Researcher: The target is a DinB superfamily protein from Planctomycetia: MSWNSQQFILEDLNLVHRYTLDMLSHVEDGLWFKQPQPGINTIAWQVGHIALVRYRLCLGLVRGESAGDSQLLPIAEYSRMFGKGSMPAKDPVAEYPSAGELRESLLAVHRQVMEEVPQLAESVLAEPCNITHPLFSTKGQAMRFCSKHEMLHVGQIGLLRRLLHCEIIR

The starting nanobody, numbered sequentially along its chain, is: QVQLVESGGGLVQAGGSLRLSCAASGFTFSEYRMAWYRQAPGKEREWVAAISSVRSATKYADSVKGRFTISRDNAKNTVYLQMNSLKPEDTAVYYCYVRLGNEYWGQGTQVTVSA

The predicted pose of the binder on its target:
């Protein structure tokens, strides 16, 4: 079988996207905003973070920001709320987007990535990133890292579900 | 300079309606989530409703669901709060809010609901 880099990237991104959706599918929307312990981010934060990072690594970093990208997610707000090093909201219910909004941003970013990545020339994947990162240096590497990054957060959502689900069953 | 100017407050009998407006300027309104908060005398400011920039999705505090409706008009840089079936406990100063990094608040508009 002859595989190319785009095909591997797309399959991994689709696989992890399904895992993310599976982990979210049985969580009542209100639980997205419950902090199970001080210092632990919410499911809402995890979803916003996943959507933001997929946008950055698979779209923004690859081809730059486009005028239409604000229709996928509010980039500046997600960067502030859900970016690396962001502080947990004091009142997630008031401060974060709704579960529906977060879900739609996750879906919209994924759909856009599935549309654009197959159109990339192989030479684009080899181009250097315009950022410094310890785990990748080319655009293709950044996209490959995206699915691994998301899987780490899927694991964190799994832990959050267990912490919150035990409380709910009671 | 960011400015948020509320209007539409007043005195109304329980069961009545009011519509608040917030005219916004000094930032790209269409790109930011807008919210309403309120503060009753002697109480902490509390969140009431929010509306996203993307797809205009809405979110409400439990105490106002079904009675209040937030909306926005990006052409007029204005966010609205339609308040129906008002109760005396809705009496508060209502504030328009946006966060652009820093938080920005309007001056507030008084809503008083008489029994």
């Amino acid at each position: 079988m002859s595989w190319n880099s785009q095909q591997f990237i797309l399959e991994d991104l689709n696989l992890v996207h399904r895992y993310t959706l599976d982990m979210l599918s049985h969580v009542e929307d209100g639980l997205w905003f419950k902090q199970p312990q001080p210092g632990i981010n919410t499911i809402a934060w995890q979803v916003g973070h996943i959507a933001l990072v997929r946008y950055r690594l698979c779209l923004g970093l690859v081809r730059g920001e486009s005028a239409g990208d604000s229709q996928l997610l509010p980039i500046a707000e997600y960067s502030r709320m859900f970016g690396k090093g962001s502080m947990p909201a004091k009142d997630p219910v008031a401060e974060y987007p709704s579960a529906g909004e977060l879900r739609e941003s996750l879906l919209a970013v994924h759909r856009q990535v599935m549309e654009e990545v197959p159109q990339l020339a192989e030479s684009v994947l080899a181009e250097p990133c315009n950022i410094t990162h310890p785990l990748f240096s080319t655009k293709g590497q950044a996209m490959r890292f995206c699915s691994k990054h998301e899987m780490l957060h899927v694991g964190q959502i799994g832990l959050l579900r267990r912490l919150l689900h035990c409380e709910i069953i009671r | 300079q960011v400015q948020l100017v509320e209007s539409g407050g007043g005195l109304v009998q329980a069961g009545g309606s009011l519509r608040l407006s917030c005219a916004a300027s000094g930032f790209t309104f269409s790109e930011y989530r807008m919210a309403w908060y309120r503060q009753a005398p002697g109480k902490e400011r509390e969140w009431v409703a929010a509306i996203s920039s993307v797809r205009s999705a809405t979110k409400y505090a439990d105490s106002v669901k079904g009675r209040f409706t937030i909306s926005r008009d990006n052409a007029k840089n204005t966010v609205y709060l339609q308040m129906n079936s008002l109760k005396p406990e809705d009496t508060a100063v209502y504030y328009c809010y946006v966060r652009l990094g820093n938080e920005y608040w309007g001056q507030g508009t008084q809503v008083t609901v008489s029994a």

All structures and binding outcomes here are computed, not measured. What does the binder edit R33H do?

Modeller: It is predicted to impair binding severely. In CDR1, R33 hydrogen-bonds through its backbone to target E77 and also bonds to the backbone of target A94 and Y96. With histidine, the binder has no reliable placement, perhaps because the shorter side chain cannot reach that backbone.

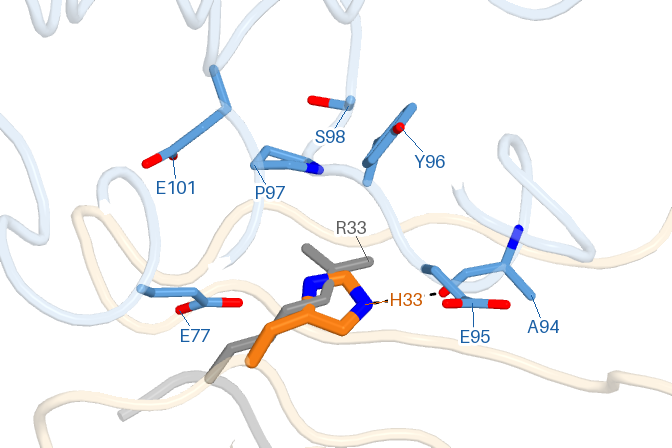
R33H is shown with the old side chain gray, the new one orange, and target residues including E77, A94 and Y96 blue. These views use one predicted model apiece and draw its polar contacts as dashes; some don't hold up in repeat predictions, and the text doesn't count them.

Researcher: What about Y32H/R33L/S52H?

Modeller: This mutant scores far below the parent sequence. It replaces R33 along with Y32, which rests against target E77, and S52, which hydrogen-bonds to target E101. No dependable complex emerges, and the edits' effects cannot be separated.

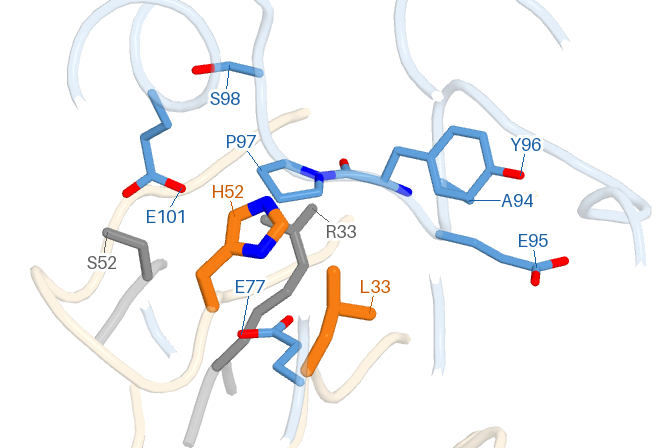
R33L and S52H appear with target E77, A94, Y96 and E101.

Researcher: And S52R alone?

Modeller: It is computed to be strongly unfavorable. Arginine might seem a good partner for target E101, but the binding geometry becomes uncertain. This CDR2 position may lack room for a large side chain.

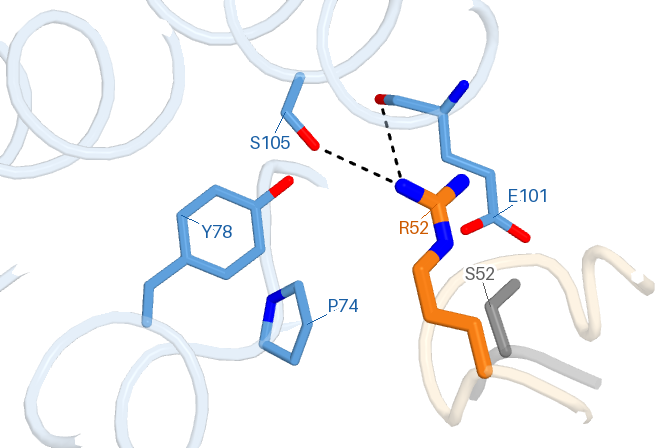
S52R is drawn with target P74, Y78, E101 and S105.

Researcher: How does V54I/A57Y fare?

Modeller: It is predicted to improve binding greatly and becomes the parent sequence. In CDR2, I54 keeps valine's contacts with target L73 and P74 and adds Q71. Where alanine met only target E101, Y57 lies across G100, E101 and E104 on a helix. Broader packing plausibly outweighs the loss of binder S52's hydrogen bond, though neither edit can be credited alone.

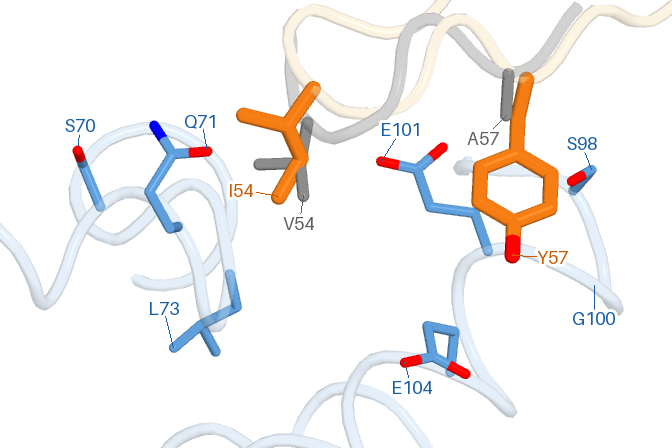
V54I and A57Y are shown with target Q71, L73, G100, E101 and E104.

Researcher: What happens with R55N?

Modeller: It scores far below the parent sequence. R55 in CDR2 hydrogen-bonds to the backbone of target Q71 and forms a salt bridge with E104, despite the target's positive R111 nearby. Asparagine only grazes E104, suggesting that length and charge matter here.

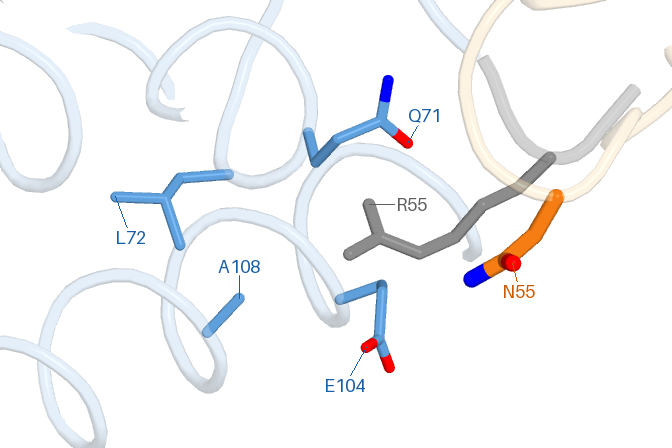
R55N appears with target Q71, L72, E104 and A108.

Researcher: And I54H?

Modeller: That edit is computed to be highly unfavorable. Histidine retains target Q71 and P74 but loses L73, which probably prefers an aliphatic neighbor. Binder R33 gains a salt bridge to target E77 but loses its bond to Y96, and binder Y32 and R55 lose packing too.

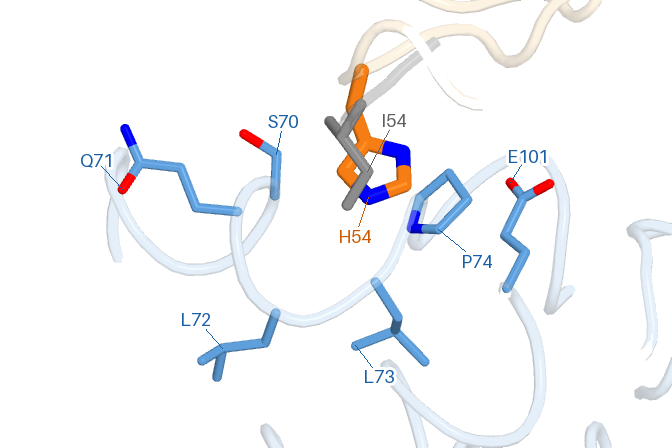
I54H is drawn with target Q71, L73 and P74.

Researcher: What does Y32K/Y57R do?

Modeller: It is predicted to impair binding sharply. K32 only brushes target E77, where tyrosine packed. R57 keeps target E101 and makes a salt bridge with E104, but gives up the ring's broader coverage. The new charge pair apparently cannot offset the combined losses.

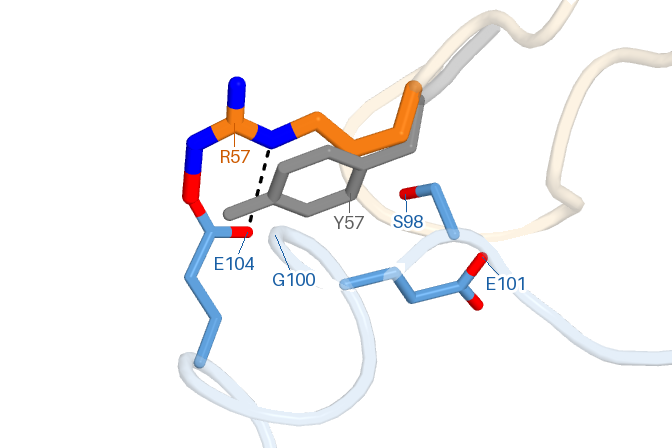
Y57R is shown with target G100, E101 and E104.

Researcher: How about E31L?

Modeller: It scores above the parent sequence and is carried forward. Both glutamate and leucine at this CDR1 position make only glancing contact with target E77, so the contacts do not explain the gain.

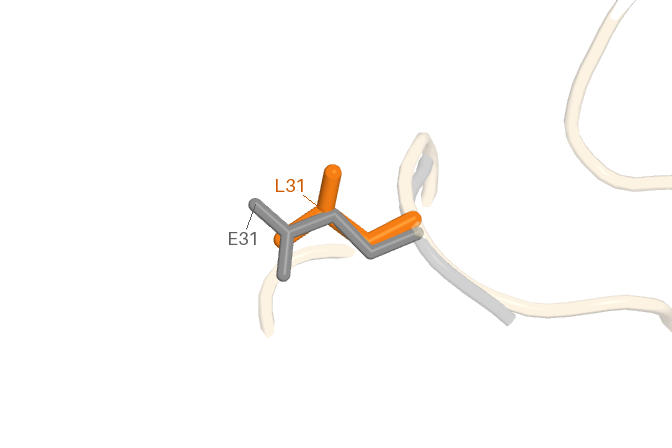
E31L is shown with no target residue close enough to draw.

Researcher: What is the effect of Y57K?

Modeller: It is computed to be unfavorable. Lysine packs against target E101 but not G100 or E104. Binder R55 shifts its salt bridge from target E104 to E101, and binder K59 picks up target F33. This single edit suggests that a broad ring suits the acidic patch better than a positive charge does.

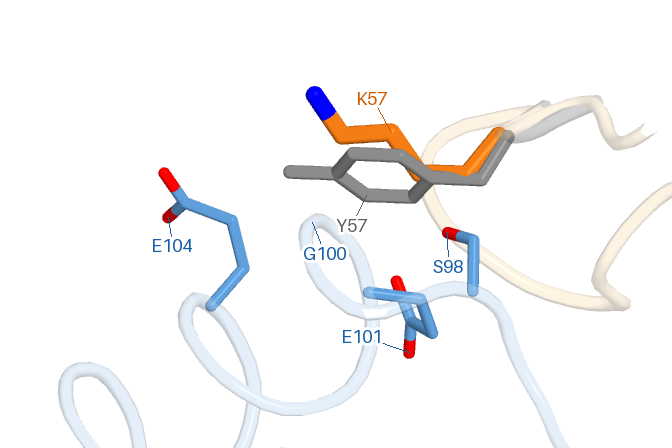
Y57K appears with target S98, G100, E101 and E104.

Researcher: And Y32L/S52N/Y57V?

Modeller: This mutant scores far below the parent sequence. Beforehand, Y32 and S52 only skim target E77 and E101, respectively, while Y57 covers the helix. Losing that ring may contribute, but the mutant's placement is too uncertain to tell.

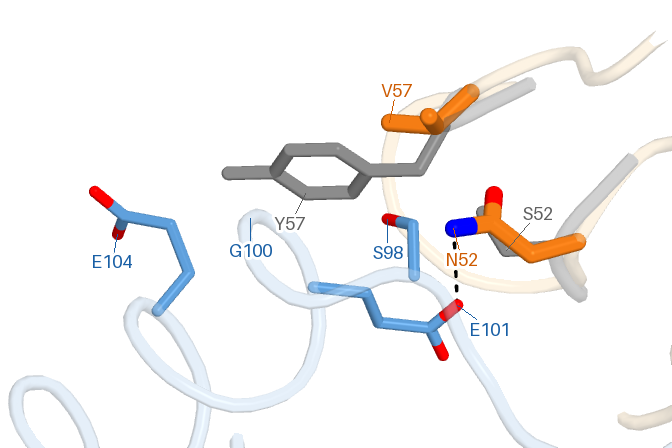
Y57V and S52N are drawn with target G100, E101 and E104.

Researcher: What about S52L/R55P/Y57Q?

Modeller: It is predicted to impair binding greatly, with no trustworthy arrangement of the complex. Besides enlarging binder residue 52, it removes the arginine and tyrosine that both engage target E104. Proline could also distort CDR2, though no edit is isolated.

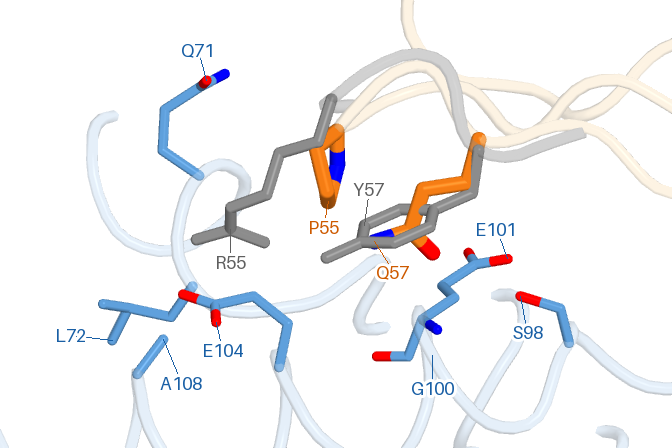
Y57Q and R55P are overlaid on the earlier design's pose, with target Q71, E101 and E104.

Researcher: How does S30P/R55N compare?

Modeller: It is computed to be strongly unfavorable. Neither residue at binder position 30 contacts the target consistently. N55 again loses the bond to target Q71 and the salt bridge to E104, echoing R55N alone. Binder R33 gains a salt bridge with target E77 and packing against P97, evidently without compensating.

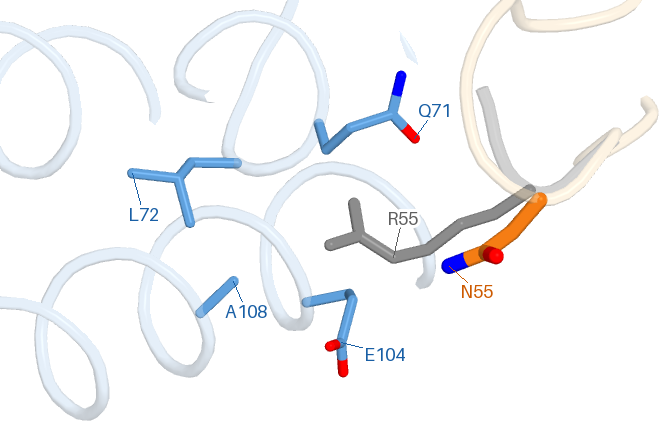
R55N is shown with target Q71, L72 and E104.

Researcher: And Y57S?

Modeller: It scores far below the parent sequence. Serine hydrogen-bonds to target S98 and still meets E101, but packing against G100 and E104 disappears, as does binder R55's salt bridge. A small polar group seems a poor substitute for the ring.

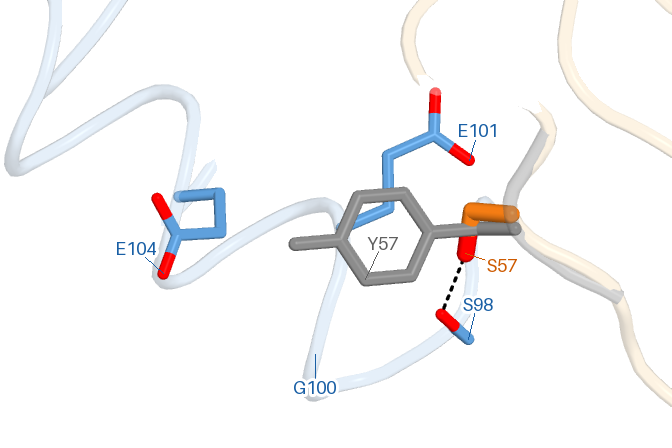
Y57S appears with target S98, G100, E101 and E104.

Researcher: What does I54V/Y57G/G101R do?

Modeller: Together these edits are predicted to impair binding severely. V54 loses target Q71, and G57 scarcely reaches target E101, although binder S52 regains its hydrogen bond there. In CDR3, binder G101 lightly touched target R80, whereas arginine finds no stable partner. Reduced CDR2 packing is a plausible cause.

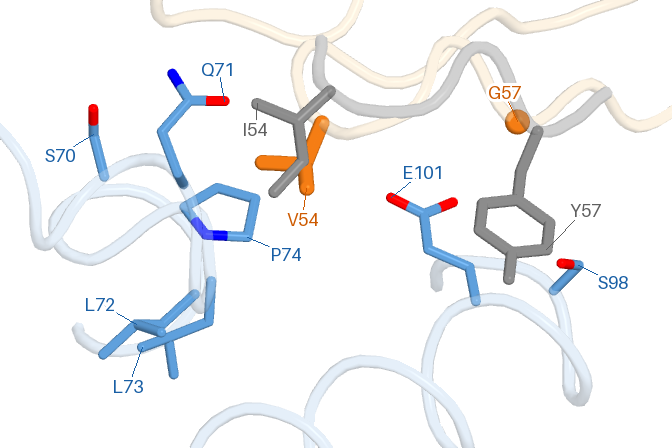
I54V and Y57G are drawn with target Q71, L73, P74 and E101.

Researcher: How about Y57H/K59R?

Modeller: The pair is computed to be unfavorable. H57 keeps tyrosine's packing partners and adds a hydrogen bond to target E104. R59 preserves lysine's bonds to the backbone of target V93 and Y96 and its contact with S98, while adding packing against F33 and V93. These contacts leave the decline unexplained.

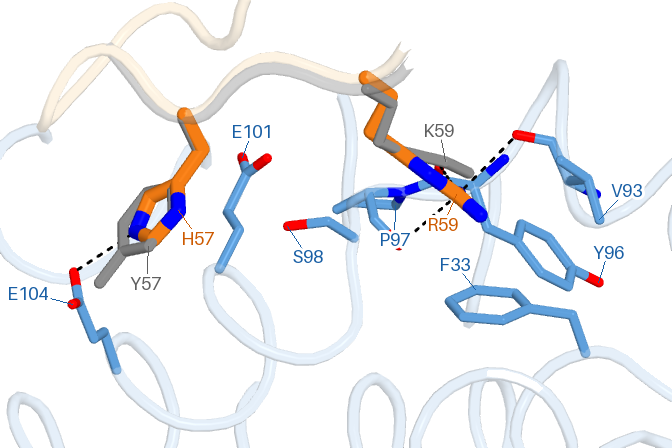
K59R and Y57H are shown with target F33, V93, Y96 and E104.

Researcher: What happens with T28E/S56G/E103S?

Modeller: It is predicted to improve binding and becomes the parent sequence. The edits lie in CDR1, CDR2 and CDR3, respectively, and none of these positions holds a lasting target contact before or after. The contacts offer no explanation, and no single edit can take the credit.

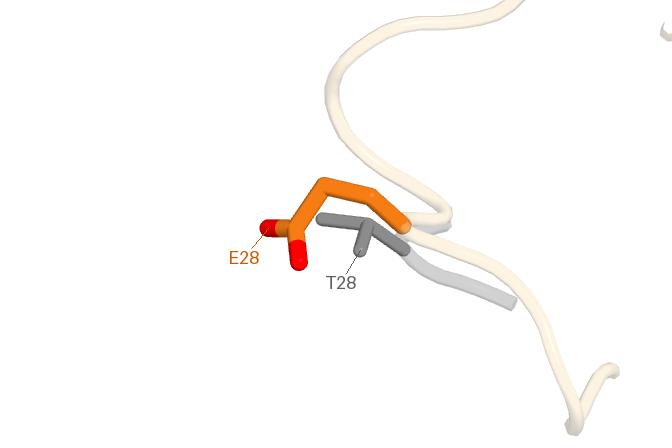
T28E appears with no target residue near enough to draw.

Researcher: And L31I/R33K/R55D?

Modeller: It scores far below the parent sequence and cannot be placed with confidence. L31 only brushed target S70 and E77, but both arginines bonded to the target backbone, R55 now at L72 as well as Q71. Lysine may not reproduce R33's bonds, and target E104 may repel aspartate.

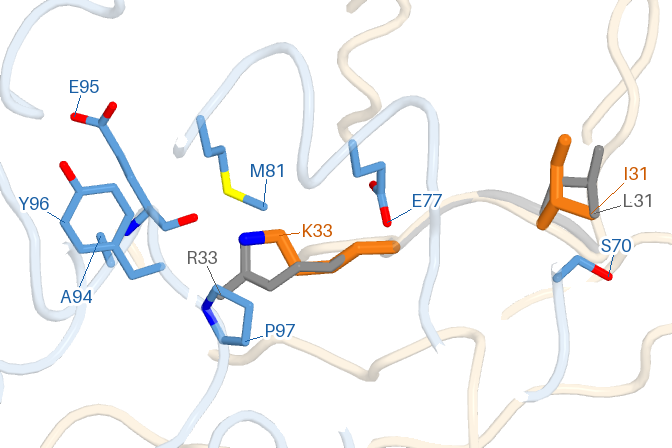
R33K and L31I are overlaid on the earlier design's pose, with target S70, E77, A94 and Y96.

Researcher: What about S53E/I54R/Y57K?

Modeller: It is computed to be highly unfavorable. S53 sat at the edge of target P74 and E77, while I54 and Y57 supplied packing. Charged replacements could disrupt that packing and repel E77, but there is no reliable structure to confirm it.

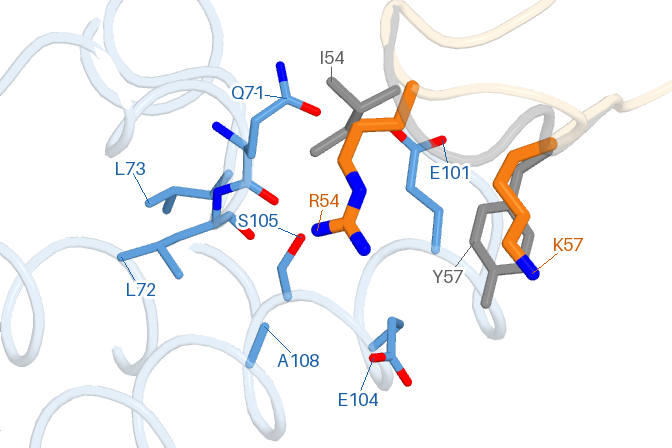
I54R and Y57K are overlaid on the earlier design's pose, with target Q71, L73, E101 and E104.

Researcher: Which design comes out best overall?

Modeller: The one carrying T28E/E31L/V54I/S56G/A57Y/E103S scores far above the start and has a confidently predicted interface: QVQLVESGGGLVQAGGSLRLSCAASGFEFSLYRMAWYRQAPGKEREWVAAISSIRGYTKYADSVKGRFTISRDNAKNTVYLQMNSLKPEDTAVYYCYVRLGNSYWGQGTQVTVSA

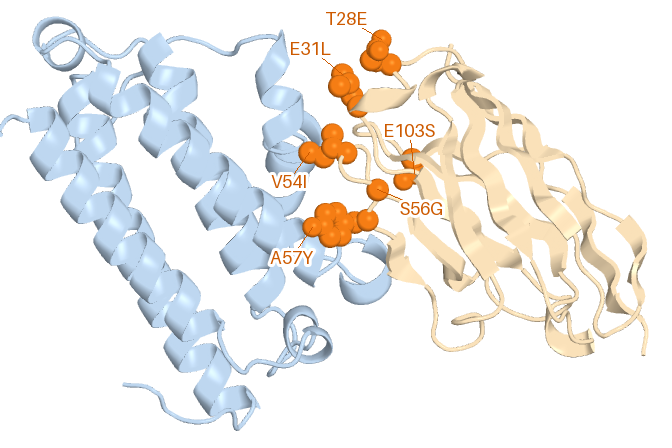
The final complex shows the target in pale blue, the binder in pale orange, and side chains differing from the start as orange spheres.

Researcher: What does this target want from a binder?

Modeller: The predictions favor long basic side chains that hydrogen-bond to its backbone: binder R33 to target A94 and Y96, R55 to target Q71 and L72, and K59 to target V93 and Y96. They also favor aliphatic I54 against target L73 and P74, aromatic Y57 across target G100, E101 and E104, and a small serine at binder position 52. Binder Y32, W47 and R99 add packing, though none is varied alone.

The predictions argue against replacing either arginine at 33 or 55, crowding position 52, making 54 polar, or trading the tyrosine at 57 for a small or positive residue, even with target glutamates beside it.